The starting design was an antibody Fv modelled against a bacterial HTH (helix-turn-helix) domain protein. Loops from its heavy chain (HC) and light chain (LC) lay across a target helix and the neighbouring strands and loops.

Target sequence: MNVGLNVGLNKTEKKVIEILIENPSVTSVELAEKVGVTKRTIERAFKSLQEKKMIERIGSKRDGNWIVVR

Starting design: VH: EVQLVQSGAEVKKPGSSVKVSCKASGYTFNTYLFSWVRQAPGQGLEWMGEIFLVIDKAYYAQKFQGRVTITADESTSTAYMELSSLRSEDTAVYYCARLVRIGDIQEKYWGQGTLVTVSS VL: NFMLTQPHSVSESPGKTVTISCTRSSGSISPHPIQWYQQRPGSAPTTVIYRGSNRASGVPDRFSGSIDSSSNSASLTISGLKTEDEADYYCQSFDLSTQDWVFGGGTKLTVL

Backbone model:
């Protein structure tokens, strides 16, 4: 019996992924505004997504972009 | 063990649409995305788009924007690609690929391909 | 908004080593993800290398991927060539500016 399952992401994590795919240069402040949560909540989502290996930084700390790993 | 089975070959007239299906036999693995790639006779591979199942959202190559629609049915582990306003240059083998991710490890499974011939 | 250029064909004898190059026309190839695919005649592609140097499951360790920033290229190296390695090989990378995946033109490997 075959069942396809999605990896469990919370609502904030899903919105962050969606926005990052469309705008890799987006900032935590912009994400907080677009998602409707605090900047700290966005930063926790980033940490969680990085720990899950779903996003990674490309380029320098200052001038780099986030990409969704694929 | 994961397998992808695509729908059968099609012969289409210019101006029509085609919808290709791609069924994955997903046991306990999570599908991260399905992607669609095509290959015209004697040519290389060309990326058409992908659908991220984690967010249920599709993204398309700029070349195909407006003509291609990619969807998925998670309950049946099936992806679909529909290409409209077909032209003779759309004659190609259409491949689906299923990406599964577990931490740093990723696995990509390819369907057998679906030949779509567009002719008058 | 770049092209990935591969040699049209390469050939080498069984047991030898071949390197297939993949050169990015503009912008830096590193640190962007690089994949390599093998396609035998009449068959679907299969993944050989993902994200630069990771071998896909079931791919022998005689296949390896590498990046050379000085030549702005990626390479697929196949050692101990076997006749079953005869195939077309495609590199792929991500175009951050367009959000499209880009394939190289492909390289036909002949094992003589």
């Amino acid at each position: 019996m075959n069942v396809g399952l999605n990896v469990g992401l919370n609502k904030t994590e899903k919105k962050v992924i969606e926005i990052l795919i469309e705008n890799p240069s987006v900032t935590s402040v912009e994400l907080a505004e677009k998602v409707g949560v605090t900047k700290r909540t966005i930063e926790r989502a980033f940490k969680s997504l990085q720990e899950k290996k779903m996003i990674e930084r490309i380029g320098s700390k200052r001038d780099g972009n986030w990409i969704v790993v694929r | 063990e994961v397998q992808l089975v695509q729908s059968g070959a099609e012969v289409k007239k210019p101006g029509s649409s085609v919808k290709v299906s791609c069924k994955a036999s997903g046991y306990t693995f999570n599908t991260y995305l399905f992607s669609w790639v095509r290959q015209a006779p004697g040519q290389g591979l060309e990326w058409m788009g992908e659908i991220f199942l984690v967010i249920d959202k599709a993204y398309y190559a700029q070349k195909f924007q407006g003509r291609v629609t990619i969807t998925a049915d998670e309950s049946t582990s099936t992806a679909y690609m529909e290409l409209s306003s077909l032209r003779s240059e759309d004659t190609a083998v259409y491949y689906c690929a299923r990406l599964v991710r577990i931490g740093d490890i990723q696995e990509k499974y390819w369907g057998q391909g679906t030949l779509v011939t567009v002719s008058s | 908004n770049f092209m990935l250029t591969q040699p049209h064909s390469v050939s080498e004898s069984p047991g030898k080593t071949v390197t297939i190059s993949c050169t990015r026309s503009s912008g830096s190839i590193s640190p962007h993800p690089i994949q390599w695919y093998q396609q035998r005649p009449g068959s679907a592609p299969t993944t050989v290398i993902y994200r630069g140097s990771n071998r896909a499951s079931g791919v022998p360790d005689r296949f390896s991927g590498s990046i050379d920033s000085s030549s702005n290229s990626a390479s697929l190296t196949i050692s101990g060539l076997k006749t079953e390695d005869e195939a077309d090989y495609y590199c792929q990378s991500f175009d951050l500016s367009t959000q499209d995946w880009v394939f190289g033109g492909g390289t036909k490997l002949t094992v003589l």

Residues are numbered sequentially along each chain, not by an antibody scheme, and those without an HC or LC label belong to the target. CDR-H2 ran along the helix, with HC Ile55 against Lys14, Ile17 and Glu18, and HC Tyr59 against Ile21 and Glu22. The target's last residue, Arg70, formed a salt bridge with HC Glu50 and was surrounded by HC Leu33, HC Phe52, HC Leu99, LC Phe94 and LC Trp101. Further salt bridges joined HC Asp104 to Lys53 and LC Arg51 to Glu56.

Each variant was compared with the parent sequence, meaning the best design up to that point. All structures and binding effects described here were computed, and only experiments could confirm them.

The first variant, HC Q106I in CDR-H3, was predicted to be tolerated, with no real gain or loss. The glutamine had only grazed Arg70, and the isoleucine made no lasting contact with the target. LC Phe94 picked up a contact with Ile67. A hydrophobic side chain generally helps when it has a surface to cover, and this one apparently found none. The parent sequence stayed as it was.

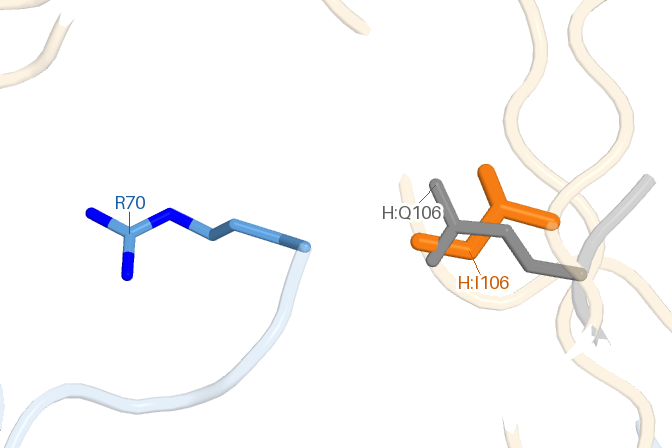
HC Q106I near target Arg70, with the old side chain in gray, the new one in orange and the target in blue. In every panel, a dashed line is a polar contact in that particular model; only those that persist from model to model count as bonds in the text.

LC L96I, in CDR-L3, came out level in the prediction. Leucine had rested on Pro24, and isoleucine kept that contact while also reaching Asn65 and Ile67. The two isomers offer similar amounts of nonpolar surface, which may be why touching more residues brought no advantage. Leucine was retained.

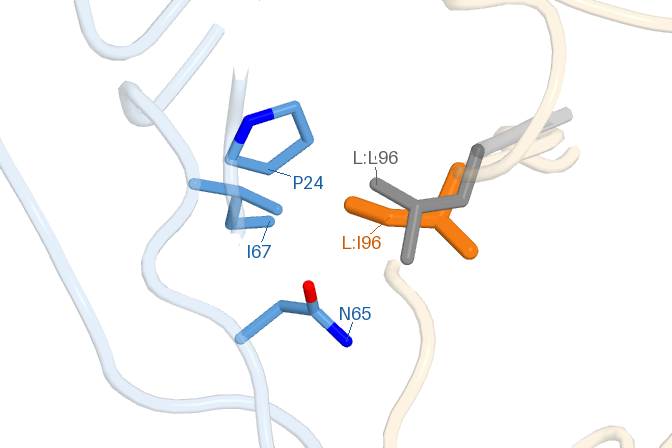
LC L96I with target Pro24, Asn65 and Ile67.

With HC Y27S in CDR-H1, predicted binding was essentially unchanged. The tyrosine had only brushed Met1, and the much smaller serine had no consistent target partner, while HC Val54 gained a contact with Leu5. The aromatic ring seemed to contribute little at this edge of the interface, and the mutation was not kept.

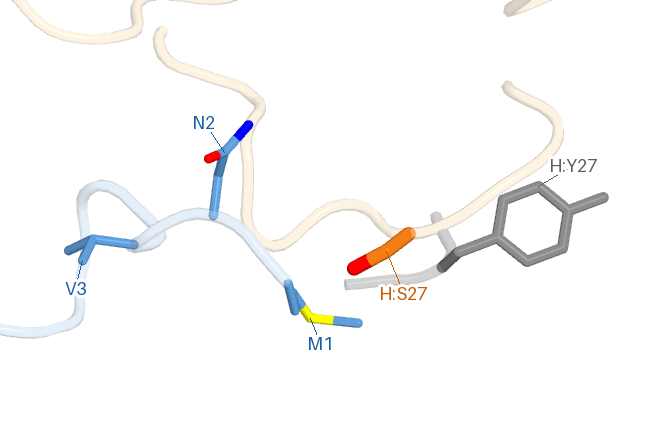
HC Y27S with target Met1, Asn2 and Val3.

Nearby, HC F29L was predicted to be tolerated but offered no improvement. Phenylalanine had made glancing contact with Val3 and Gly4, and leucine did so with Val3 alone. The position remained hydrophobic and probably had little target contact to lose. Phenylalanine stayed in the parent sequence.

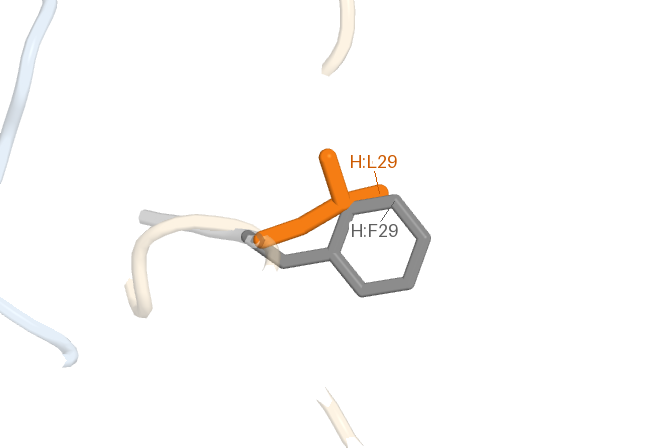
HC F29L, with no target residue close enough to be drawn.

The CDR-H3 variant HC D104Q was expected to bind about as well as the parent sequence. Aspartate had both touched Lys53 and formed a salt bridge with it, whereas the neutral glutamine kept only the contact. Salt bridges near solvent often give little net benefit, because both charges must shed some water to pair, and that may have been the case here. The mutation was set aside.

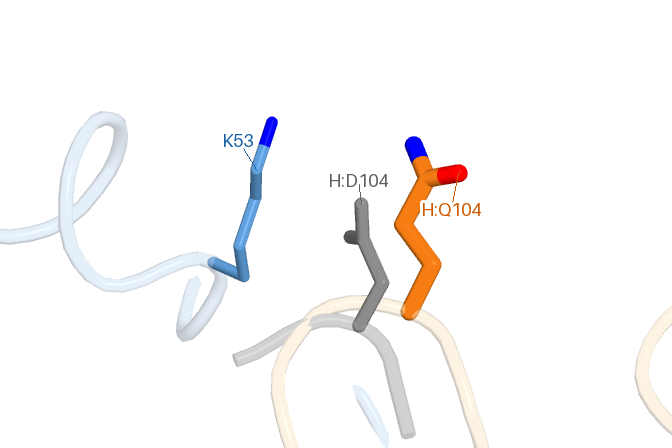
HC D104Q beside target Lys53.

HC Y59F, which removed a hydroxyl group from CDR-H2, came out neither ahead nor behind in the prediction. Tyrosine had lain against Ile21 and Glu22 on the helix, and phenylalanine held on to Ile21 only. This suggested that, in this parent sequence, the hydroxyl and the Glu22 contact added little to what the ring provided. Tyrosine remained.

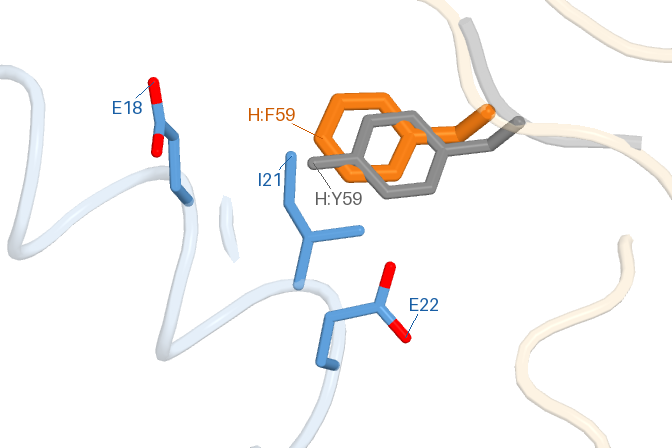
HC Y59F with target Glu18, Ile21 and Glu22.

LC Q99N shortened a CDR-L3 side chain by one methylene group, and this variant was expected to be a stronger binder. Glutamine had simply leaned on Pro24. Asparagine instead formed hydrogen bonds to the backbone of Ile21 and to Arg70. Elsewhere, HC Tyr59 gained a hydrogen bond to Glu22, and HC Tyr32 lost its contact with Arg70. An amide can both donate and accept hydrogen bonds, and the shorter side chain probably placed it where it could link the helix to the target's C-terminal residue. LC Q99N was carried forward as part of the new parent sequence.

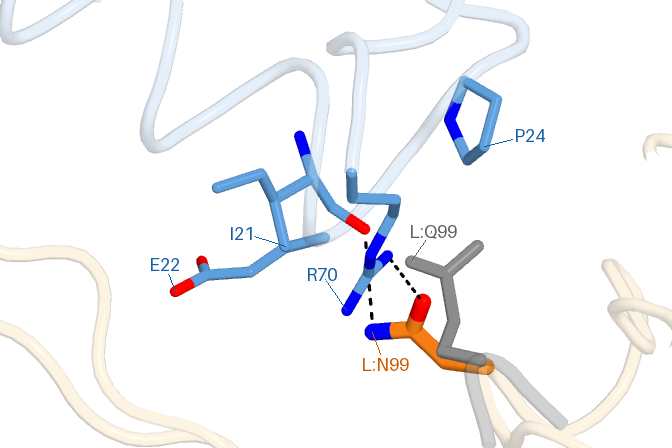
LC Q99N with target Ile21, Glu22, Pro24 and Arg70.

On that background, HC T28V in CDR-H1 made no appreciable difference to the prediction. Neither threonine nor the similarly shaped valine engaged the target steadily, so exchanging a hydroxyl for a methyl group presumably mattered little. The adjacent HC Phe29 lost a contact with Val3 at no evident cost. The mutation was not adopted.

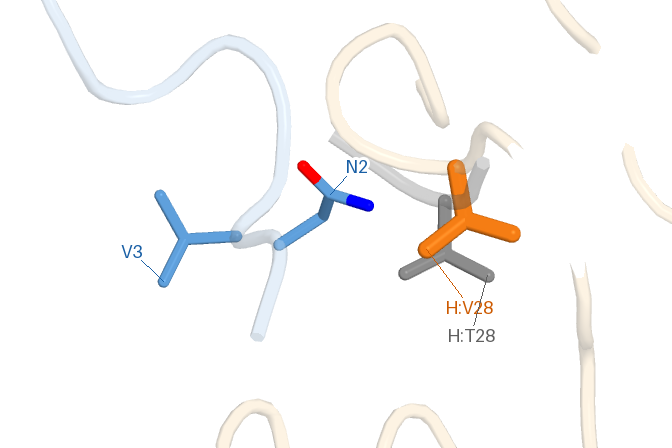
HC T28V with target Asn2 and Val3.

HC Y32I, in the same loop, was predicted to be tolerated, finishing about even with the parent sequence. Tyrosine had contacted Leu5, Met54 and Val69 and had hydrogen-bonded to the Val69 backbone. Isoleucine gave up nearly all of this, retaining only a faint contact with Val69. The contacts did not explain why so much could be lost without penalty. Tyrosine was kept.

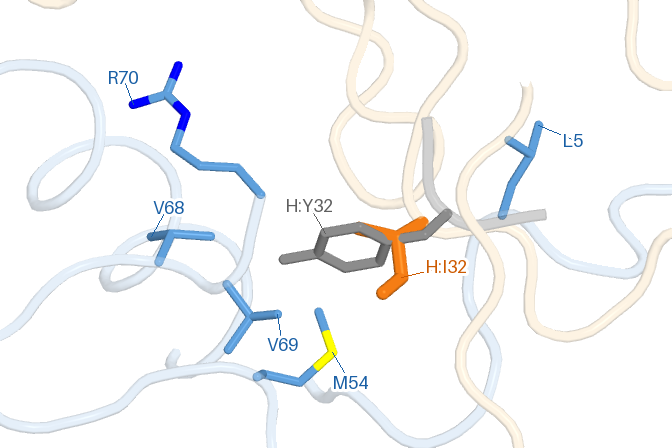
HC Y32I with target Leu5, Met54, Val68, Val69 and Arg70.

Exchanging one positive residue for another in CDR-H3, HC R101K left the prediction about where it was. Arginine had hydrogen-bonded to the backbone of Lys53 and lain against Lys53 and Val69. Lysine preserved just the hydrogen bond, while HC Val54 gained a contact with Met54. The two long, flexible side chains appeared roughly interchangeable here, and the parent sequence did not change.

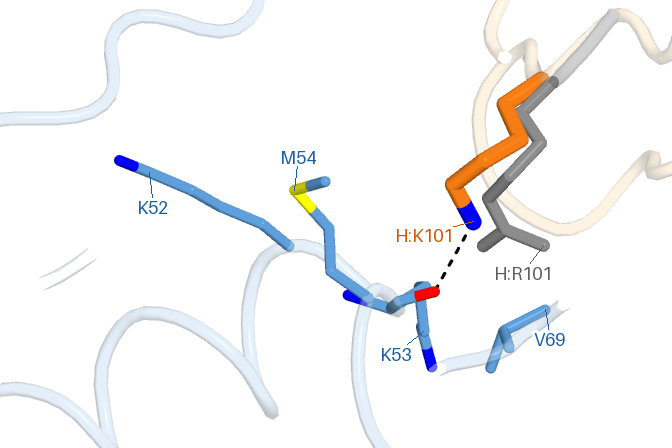
HC R101K with target Lys52, Lys53, Met54 and Val69.

Back in CDR-L3, LC N99S came out behind in the prediction. Serine still hydrogen-bonded to the Ile21 backbone but lacked asparagine's bond to Arg70. The hydrogen bond from HC Tyr59 to Glu22 also disappeared, and HC Tyr32 returned to Arg70. Since neither glutamine nor serine had bonded to both Ile21 and Arg70, asparagine's advantage plausibly came from spanning them, although the accompanying change at Glu22 may have contributed. Asparagine was retained.

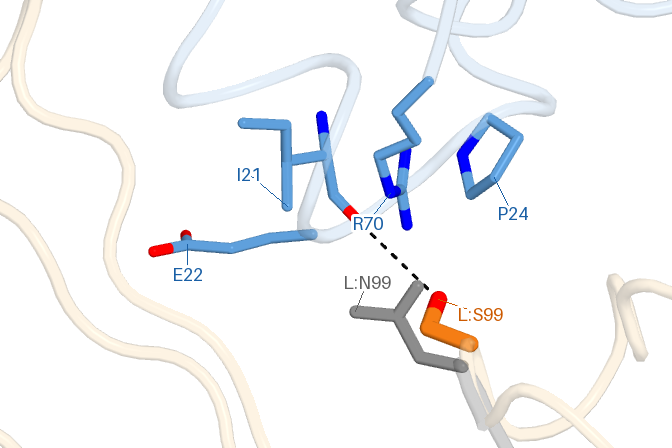
LC N99S with target Ile21, Glu22, Pro24 and Arg70.

HC E50R reversed a charge in CDR-H2 and was predicted to be severely damaging. Glutamate had formed a salt bridge with Arg70, whereas arginine put a second positive charge beside it. The surrounding contacts shifted too. HC Tyr32 lost its hydrogen bond to the Val69 backbone, HC Tyr59 lost its bond to Glu22, and HC Phe29 left Val3. New hydrogen bonds from HC Tyr32 and HC Arg101 to the Lys52 backbone, and a contact between HC Gln106 and Val69, did not compensate. Repulsion was probably especially costly among the nonpolar side chains around Arg70, where water would screen charges poorly, and the extra bulk may have added strain. The variant was discarded.

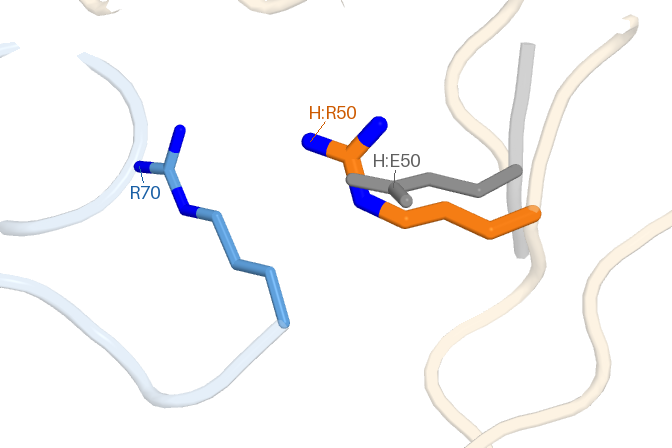
HC E50R beside target Arg70.

The CDR-H1 mutation HC L33Q was predicted to be neutral overall. Leucine had sat against Arg70, which the polar glutamine scarcely reached. Contacts from HC Phe29 to Val3 and from HC Tyr32 to Val69 were lost, but HC Leu99 now met Val69 and HC Arg101 hydrogen-bonded to the Lys52 backbone. These gains and losses may have cancelled out, and leucine stayed.

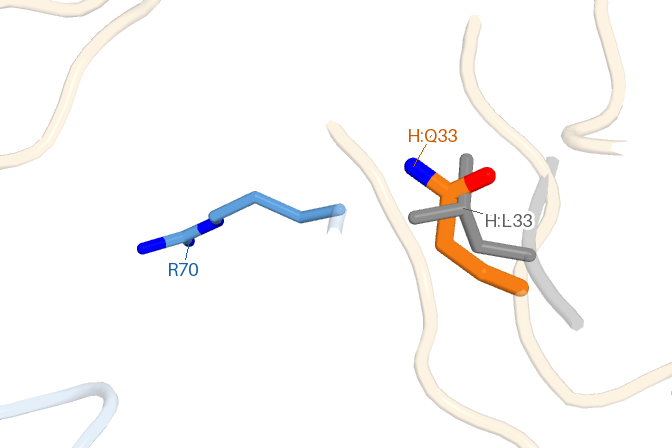
HC L33Q beside target Arg70.

HC R101D put a negative charge into CDR-H3, and the variant was expected to be a weaker binder. Aspartate lost arginine's interactions with Lys53 and only skimmed Val69 and Arg70. HC Ile102 gained a contact with Met54, but the salt bridge from HC Asp104 to Lys53, the hydrogen bond from LC Asn99 to Arg70 and the contact of HC Phe29 with Val3 all vanished. Despite the basic target residues nearby, the aspartate formed no salt bridge with them. A short, strongly hydrated side chain was probably a poor neighbour for Val69, and the mutation was dropped.

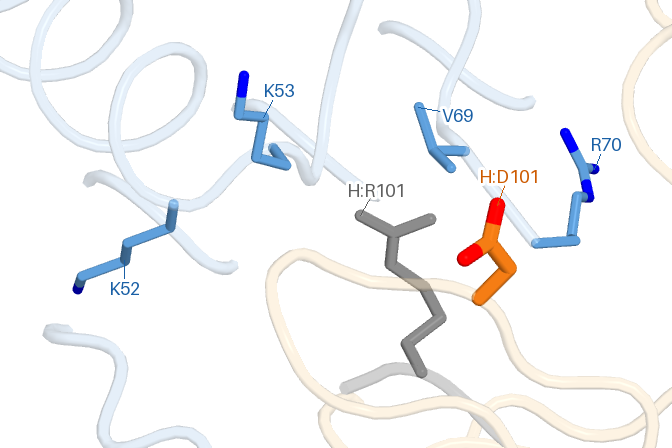
HC R101D with target Lys52, Lys53, Val69 and Arg70.

At the same position, HC R101L was predicted to be advantageous. Leucine gave up arginine's hydrogen bond and contact with Lys53 and rested on Val69 alone, so neither that bond nor a positive charge appeared necessary. A reasonable inference was that the site preferred nonpolar character. Arginine and lysine carry their charges at the ends of long hydrocarbon stems, aspartate holds its charge close to the backbone, and leucine can cover Val69 with no charge to desolvate. The mutation joined the parent sequence.

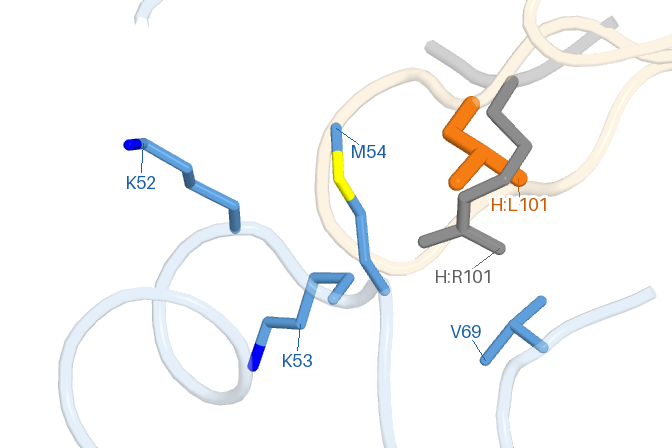
HC R101L with target Lys52, Lys53, Met54 and Val69.

The best design overall therefore combined LC Q99N with HC R101L, and it came out far ahead of the starting design in the prediction, with a confidently modelled interface.

Final design: VH: EVQLVQSGAEVKKPGSSVKVSCKASGYTFNTYLFSWVRQAPGQGLEWMGEIFLVIDKAYYAQKFQGRVTITADESTSTAYMELSSLRSEDTAVYYCARLVLIGDIQEKYWGQGTLVTVSS VL: NFMLTQPHSVSESPGKTVTISCTRSSGSISPHPIQWYQQRPGSAPTTVIYRGSNRASGVPDRFSGSIDSSSNSASLTISGLKTEDEADYYCQSFDLSTNDWVFGGGTKLTVL

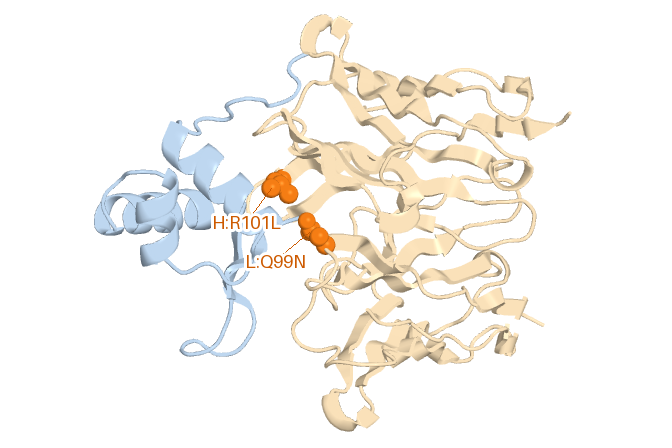
The whole final complex, with the target in pale blue, the binder in pale orange and the side chains of LC Asn99 and HC Leu101 as orange spheres.

Taken together, the predictions favored a binder built around target Arg70, with an acidic partner at HC position 50 and aromatic and aliphatic side chains surrounding the arginine. They favored asparagine at LC position 99, where it could hydrogen-bond to both Arg70 and the Ile21 backbone, and a nonpolar leucine at HC position 101 against Val69. Along the helix, the final model placed HC Phe52 and HC Tyr59 on Ile21, HC Ile55 on Ile17, and HC Lys57 in salt bridges with Glu18 and Glu22, although of these only the tyrosine was varied.

The substitutions tried at HC positions 27, 28, 29, 32, 33, 59, 104 and 106 and at LC position 96 made little predicted difference, even where they removed a hydrogen bond or salt bridge. What the predictions disfavored was shrinking LC Asn99 to serine, placing aspartate at HC position 101 and, most of all, facing Arg70 with a positive charge at HC position 50.